A minibinder against a bacterial aminotransferase domain

The target was a bacterial aminotransferase class I/class II large domain-containing protein.

Target sequence: MQREKVSKELKSLPLQVWRSAANFILFKPLETVDMSGNDLWKALFNDSVLVRDCSNWPNLTDCLRATIGTEQENNSFIDSLKAILG

Starting minibinder: MSEEVKREVKEIAKRVVARAKEKYGFSEEKARSFLKWIIEESGVRESELKEILKKLAEPKFLELQVRRFLQ

In silico complex, binder last:
Amino acid sequence: MQREKVSKELKSLPLQVWRSAANFILFKPLETVDMSGNDLWKALFNDSVLVRDCSNWPNLTDCLRATIGTEQENNSFIDSLKAILG
Amino acid sequence: MSEEVKREVKEIAKRVVARAKEKYGFSEEKARSFLKWIIEESGVRESELKEILKKLAEPKFLELQVRRFLQ
Repeated sequence: MQREKVSKELKSLPLQVWRSAANFILFKPLETVDMSGNDLWKALFNDSVLVRDCSNWPNLTDCLRATIGTEQENNSFIDSLKAILG
Repeated sequence: MSEEVKREVKEIAKRVVARAKEKYGFSEEKARSFLKWIIEESGVRESELKEILKKLAEPKFLELQVRRFLQ
């Protein structure tokens, strides 16, 4: 399934990933990454990938949320993350 | 947000609405709903609103988001 594939791919990157039964994945950069969650959001945005910046919520500092879409959308998201964090 | 940035945001938002109507046949109401949906789905801060709207003015990015909105 796309959710499990995307989750597996994100876990191979320097991200903290929370599993979800819903149609989204919550994640944030590990402390070893010299980027805030908003920095990562901007980098994804500049690569034309739009995720949700969740950092306005208590206890979700630096957290982003990606909606699981079509395979093509998910692949573009993963490819962008690999290019940014690589 | 400064008053200058607020004015710029309004100008760019008008352009995005106009392009959605012209290029994709959206009604005024549908174009405004699309814009609201993007802002809500992205969770952007007020300071980032200008940047999202400028990106939506790019034809390729606008098309990608319109496709997501219609699905």

All structures and effects on binding described here were computed, and none was measured.

The first mutant, Arg45Asn + Glu51Ile, altered a loop and helix 3 of the starting binder, a reference with no reliable placement on the target. It was expected to be a weaker binder and was dropped. It could not be placed either, so no contacts explained the difference.

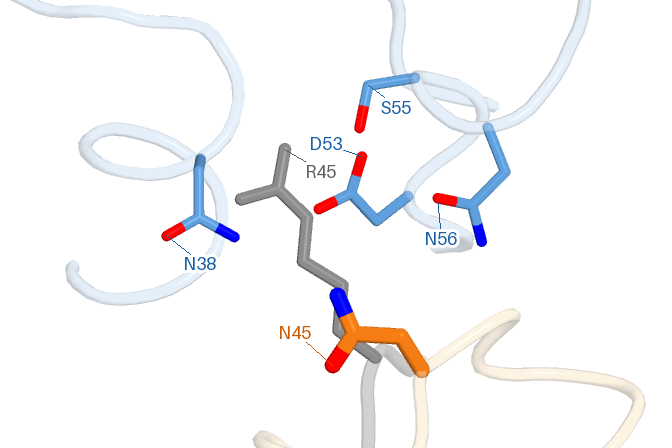
Arg45Asn with target Asp53 and Ser55, showing the old side chain in gray, the new in orange and target residues in blue. These views use one predicted model apiece and draw its polar contacts as dashes; the text follows the consensus of the predictions, so the two can differ.

Ser42Tyr + Arg45Ile changed helix 2 and the same loop. Predicted binding stayed about level, and the reference was kept. Tyr42 did rest against target Leu50 and Val51, and Ile45 grazed target Asn56, but without evident benefit.

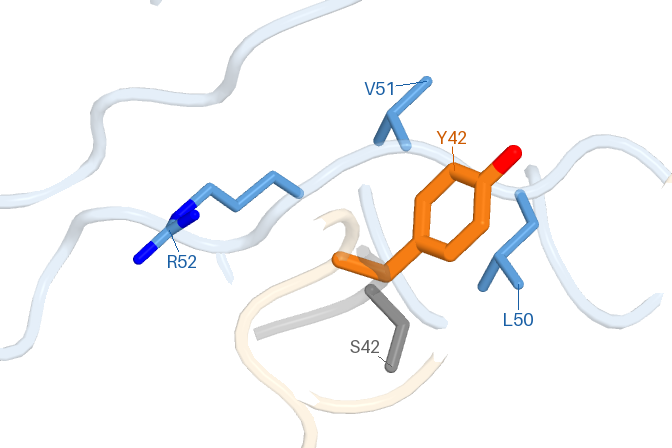
Ser42Tyr with target Leu50, Val51 and Arg52.

Ser42Ala + Val44Pro also replaced residues without defined contacts. Expected to be a stronger binder, it became the reference. Pro44 lay against target Asn56, while Ala42 made no lasting contact. Proline restricts the backbone and may have steadied the loop, although neither swap was tested alone.

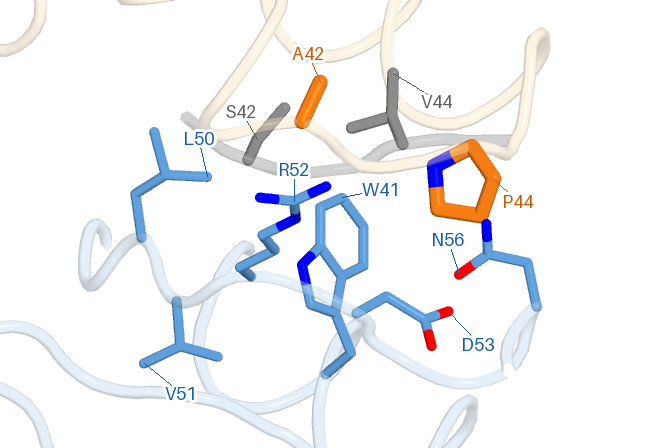
Ser42Ala + Val44Pro with target Leu50, Arg52 and Asn56.

Glu41Val + Phe61Leu replaced a helix 2 glutamate that skimmed target Leu50, Val51, Arg52 and Thr67, and a helix 4 ring lying on target Phe45 and Ser48. The result was expected to be a much weaker binder. Its placement became uncertain, perhaps because leucine covered less surface or valine suited the helix poorly.

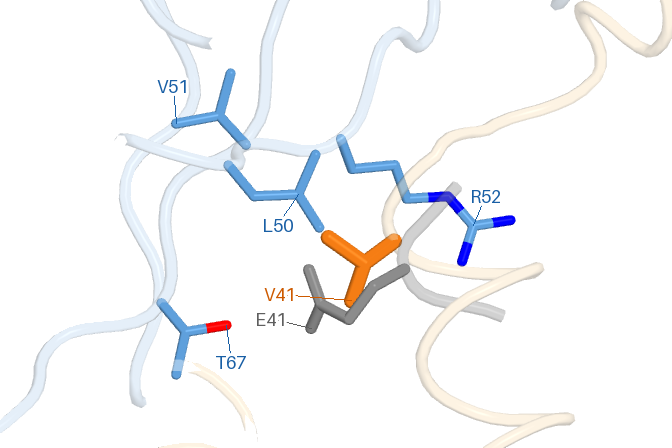
Glu41Val with target Arg52 and Thr67.

Glu41Ala + Ile52Trp removed that glutamate together with a helix 3 isoleucine seated on target Trp41, Phe45 and Leu50. This too was expected to be a far weaker binder, with no dependable binding mode. Tryptophan may have been too bulky for the hydrophobic patch, though losing Glu41 could also have mattered.

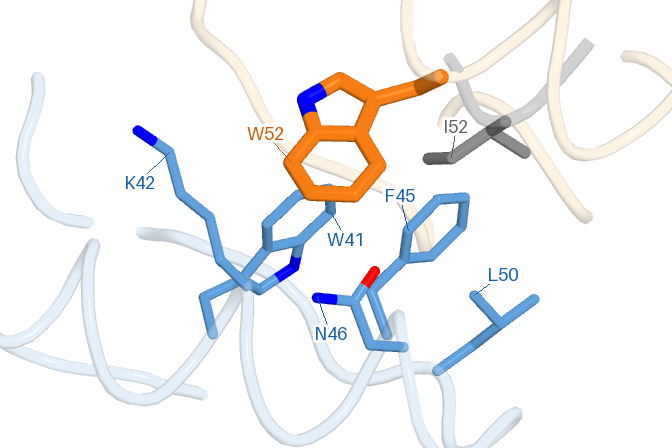
Ile52Trp with target Trp41, Phe45 and Leu50.

In the binder's loop, Gly43His + Pro44Ile exchanged a glycine brushing target Arg52 and Asp53 and the proline on target Asn56. A much weaker binder was expected. No clear complex formed in the model, possibly because the loop's shape depended on the backbone preferences of the old pair.

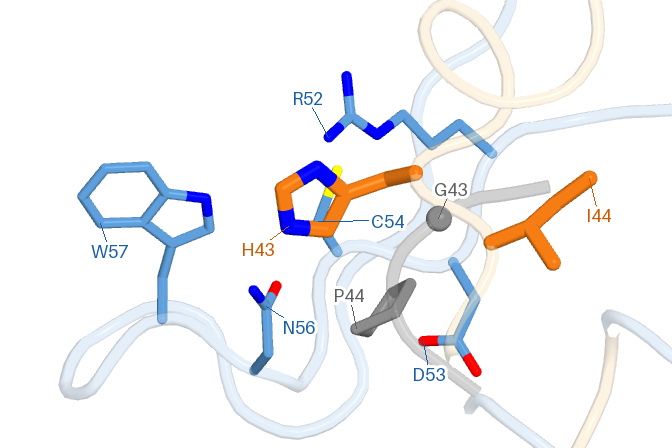
Gly43His + Pro44Ile laid onto the reference's pose, with target Arg52, Asp53 and Asn56.

Gly43Met + Glu48Gln changed the same glycine and a helix 3 glutamate that hydrogen-bonded to target Asn38 and lay against target Trp41 and Asp53. The mutant was expected to be a stronger binder and became the reference. Met43 leaned on target Arg52, while Gln48 stayed on target Trp41 and hydrogen-bonded to Asp53. The binder's Glu41 gained a backbone hydrogen bond to target Arg52, and its Ala42 and Arg68 met target Leu50 and Glu73, respectively, although Pro44 left target Asn56. Relief of the repulsion between two carboxylates plausibly helped, as may the methionine's packing.

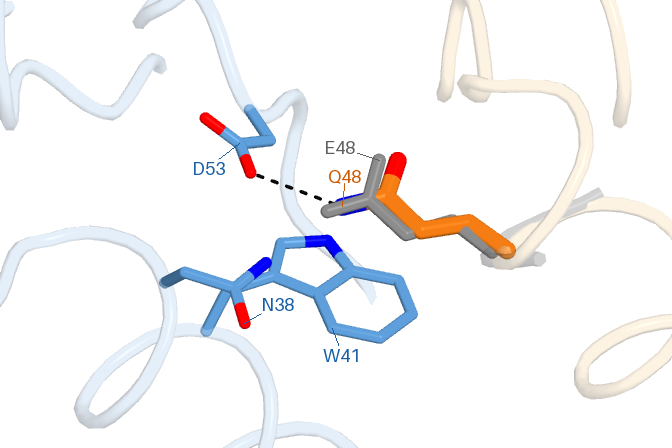
Glu48Gln with target Asn38, Trp41 and Asp53.

Ala42Pro + Gln65Tyr replaced the alanine on target Leu50 and a helix 4 glutamine in slight contact with target Ser48 and Leu50. It was expected to be a far weaker binder and had no settled position. Proline lacks an amide hydrogen and may have distorted the end of helix 2.

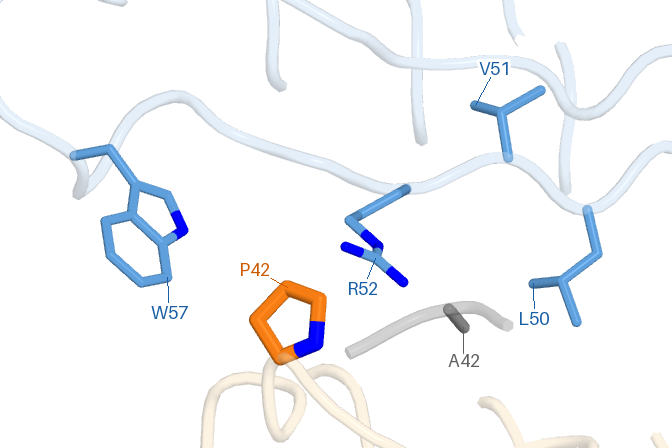
Ala42Pro laid onto the reference's pose, with target Leu50, Val51 and Arg52.

Gln48Lys + Glu51Gln altered two helix 3 residues, the first touching target Trp41 and Asp53, the second target Phe45. The expectation was a much weaker binder. Lysine might have seemed a natural partner for the aspartate, but no trustworthy contacts emerged to explain the outcome.

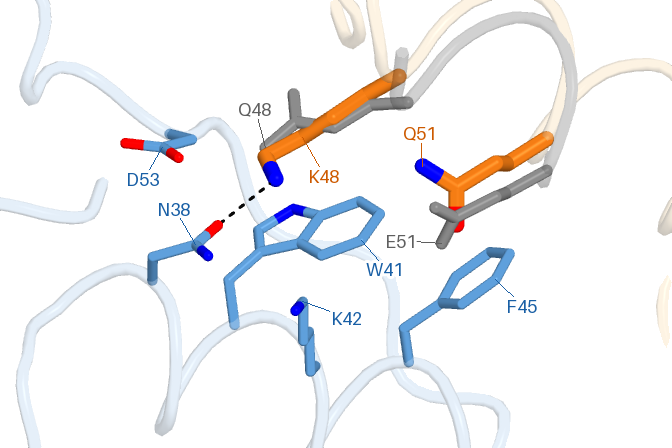
Gln48Lys + Glu51Gln with target Trp41, Lys42, Phe45 and Asp53.

Lys55Glu + Gln71Lys reversed a helix 3 charge over target Phe45 and replaced the terminal glutamine, which hydrogen-bonded to target Glu73. This mutant was expected to be a far weaker binder and could not be docked reliably. Glutamate may have covered the aromatic ring less well than lysine's long aliphatic stem.

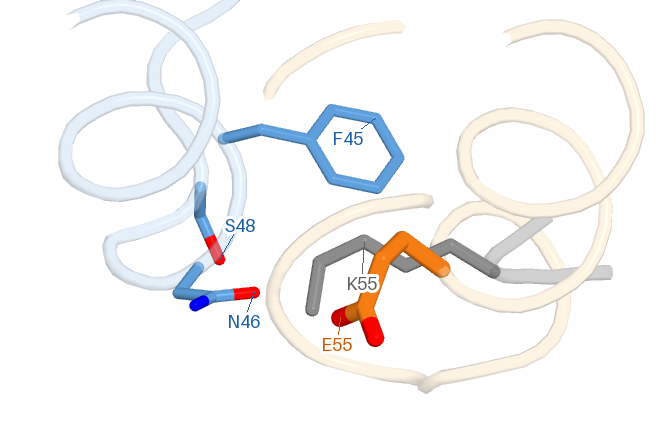
Lys55Glu with target Phe45, Asn46 and Ser48.

Met43Ile + Arg45Gln changed the methionine on target Arg52 and a loop arginine that formed a salt bridge with target Asp53 and a hydrogen bond with Ser55. A much weaker binder was expected. Ile43 still touched target Arg52, but Gln45 merely rested on target Asn56, and the binder's Glu41 lost its backbone bond to the target. Losing the charge pair was a likely contributor.

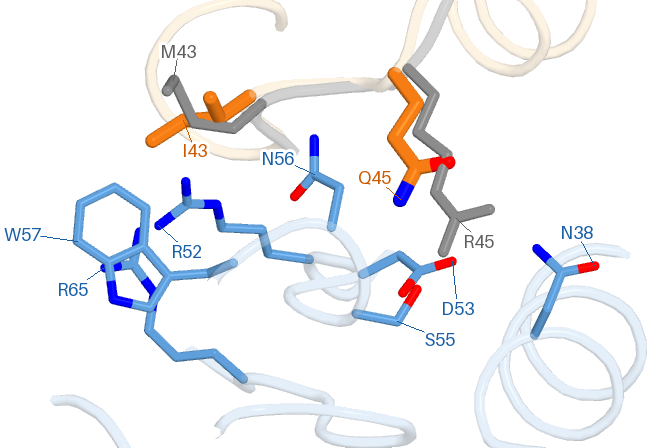
Met43Ile + Arg45Gln with target Arg52, Asp53, Ser55 and Asn56.

Met43Tyr + Ile52Tyr put tyrosines where the binder met target Arg52 and the target's Trp41, Phe45 and Leu50 patch. It was expected to be a far weaker binder, and its orientation was unresolved. Burying a hydroxyl in the patch, or fitting a ring into the loop, may have been costly.

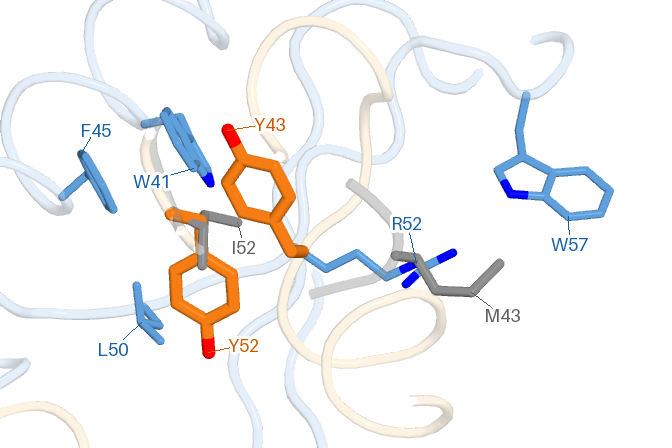
Met43Tyr + Ile52Tyr with target Trp41, Phe45, Leu50 and Arg52.

Gln48Tyr + Phe61Asn replaced the glutamine bonded to target Asp53 and the phenylalanine on target Ser48. Together the swaps were expected to give a much weaker binder. With no credible complex to inspect, crowding at binder position 48 and lost nonpolar surface at 61 remained conjectures.

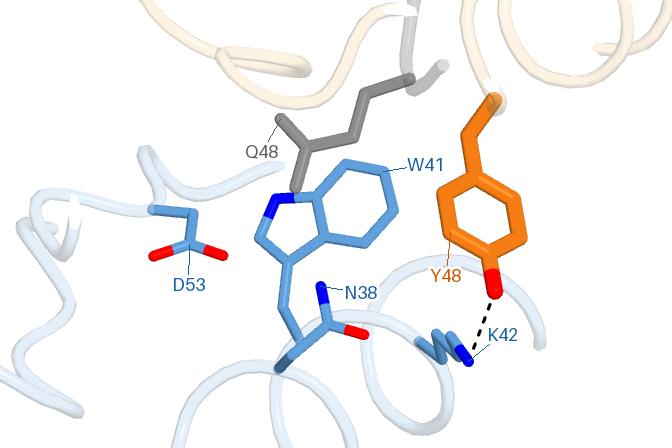
Gln48Tyr with target Asn38, Trp41 and Asp53.

Arg45His + Gln71Tyr exchanged the arginine held by target Asp53 and Ser55 and the glutamine bonded to target Glu73. It was expected to be a far weaker binder and found no consistent placement. Histidine, shorter and mostly neutral, probably could not reproduce the salt bridge.

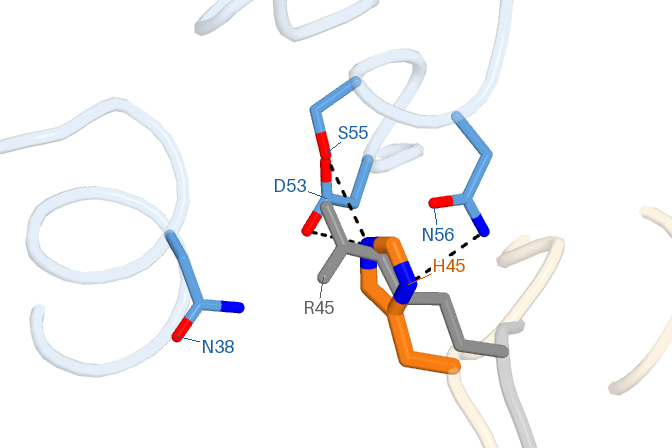
Arg45His with target Asn38, Asp53 and Ser55.

Ala42Ser + Ile52Phe restored the original serine beside target Leu50 and replaced the isoleucine on target Trp41, Phe45 and Leu50. This mutant was expected to be a much stronger binder and became the reference. Phe52 covered the same three residues. Ser42 kept the contact with target Leu50 and hydrogen-bonded to target Trp41 through both side chain and backbone, to the backbone of target Val51, and backbone to backbone with target Asp53.

Elsewhere, the binder's Ile38, Pro44 and Arg45 gained contacts with target Leu50, Trp41 and Asn38, respectively. Its Glu40 and Glu41 gave up backbone bonds to target Arg52, and its Gln48 lost the bond to target Asp53. Phenylalanine may have filled the patch without tryptophan's bulk or tyrosine's hydroxyl, while serine secured the polar edge. Their shares could not be separated, and serine had not sufficed in the starting design.

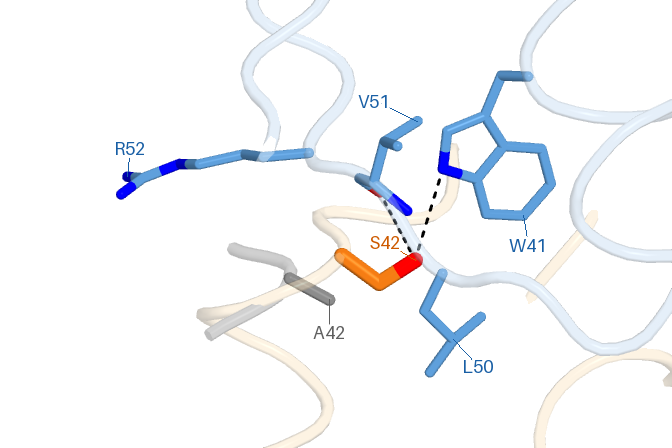
Ala42Ser with target Trp41, Leu50 and Val51.

Glu41Lys + Lys55Ala changed a glutamate now hydrogen-bonded to target Thr67 and a lysine that lay across target Phe45 and bonded to Ser48. A far weaker binder was expected, with no defined interface. A positive charge near target Arg52 may have been unfavorable, and alanine was probably too short to keep the lysine's contacts.

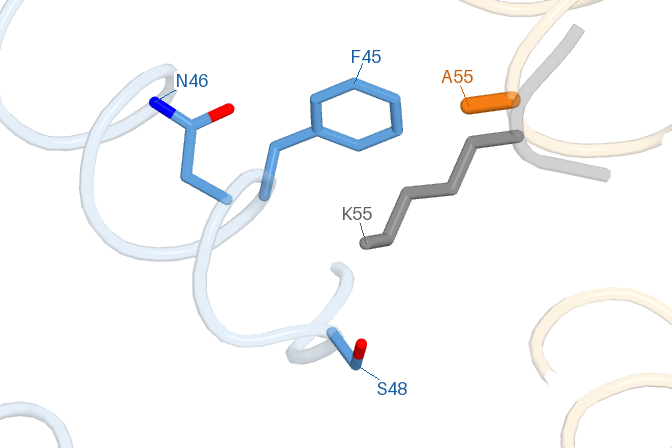
Lys55Ala with target Phe45, Asn46 and Ser48.

Ile38Val + Met43Gly shortened the helix 2 residue on target Leu50 and the loop residue on target Arg52. It was expected to be a weaker binder. Val38 only just reached target Leu50, and Gly43 only brushed target Asp53, suggesting that reduced packing was the cause.

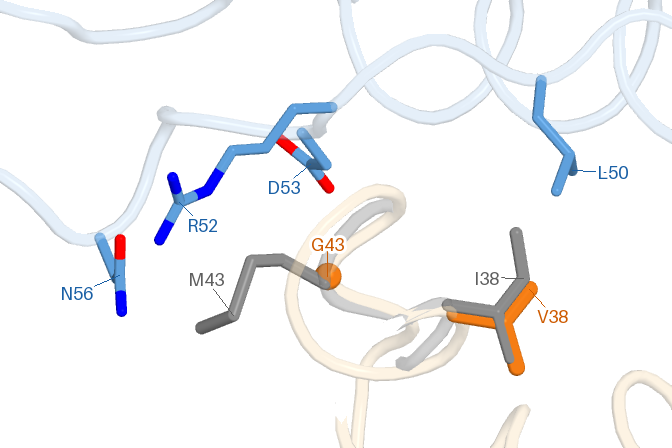
Ile38Val + Met43Gly with target Leu50, Arg52 and Asp53.

Ile38Phe + Phe61Leu enlarged that isoleucine on target Leu50 and replaced the ring on target Ser48 and Leu50. The mutant was expected to be a much weaker binder, and its placement was uncertain. The fit around target Leu50 may have depended on side-chain shape as well as hydrophobicity.

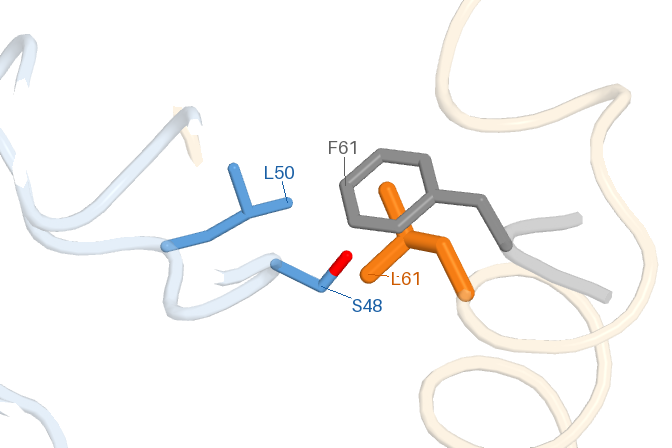
Phe61Leu with target Ser48 and Leu50.

The best design overall was the Ala42Ser + Ile52Phe mutant, expected to be a far stronger binder than the start, with a confidently modelled interface. Since position 42 had returned to serine, its net swaps were Gly43Met + Val44Pro + Glu48Gln + Ile52Phe.

Final sequence: MSEEVKREVKEIAKRVVARAKEKYGFSEEKARSFLKWIIEESMPRESQLKEFLKKLAEPKFLELQVRRFLQ

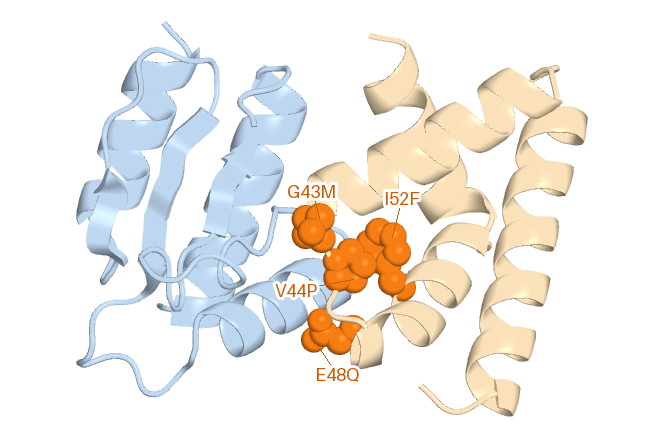
The final complex, with the target pale blue, the binder pale orange and side chains that differ from the start as orange spheres.

The predictions favored close nonpolar cover of target Trp41, Phe45 and Leu50, with the binder's Phe52 at the center and its Ile38, Pro44 and Phe61 around it. They also favored a small hydrogen-bonding serine at binder position 42, a flexible methionine at 43 against target Arg52, an arginine at 45 for target Asp53 and Ser55, and a neutral amide at 48 beside target Asn38 and Trp41. At the rim, the binder's Glu41, Lys55 and Gln71 hydrogen-bonded to target Thr67, Ser48 and Glu73, respectively, and its Glu51 formed a salt bridge with target Lys42.

Because swaps came in pairs, the warnings for single binder positions remained inferences. The predictions argued against tryptophan or tyrosine at 52, proline at 42, rings at 38, 43 or 48, smaller residues at 61, and removal of the charges at 41, 45, 51 or 55.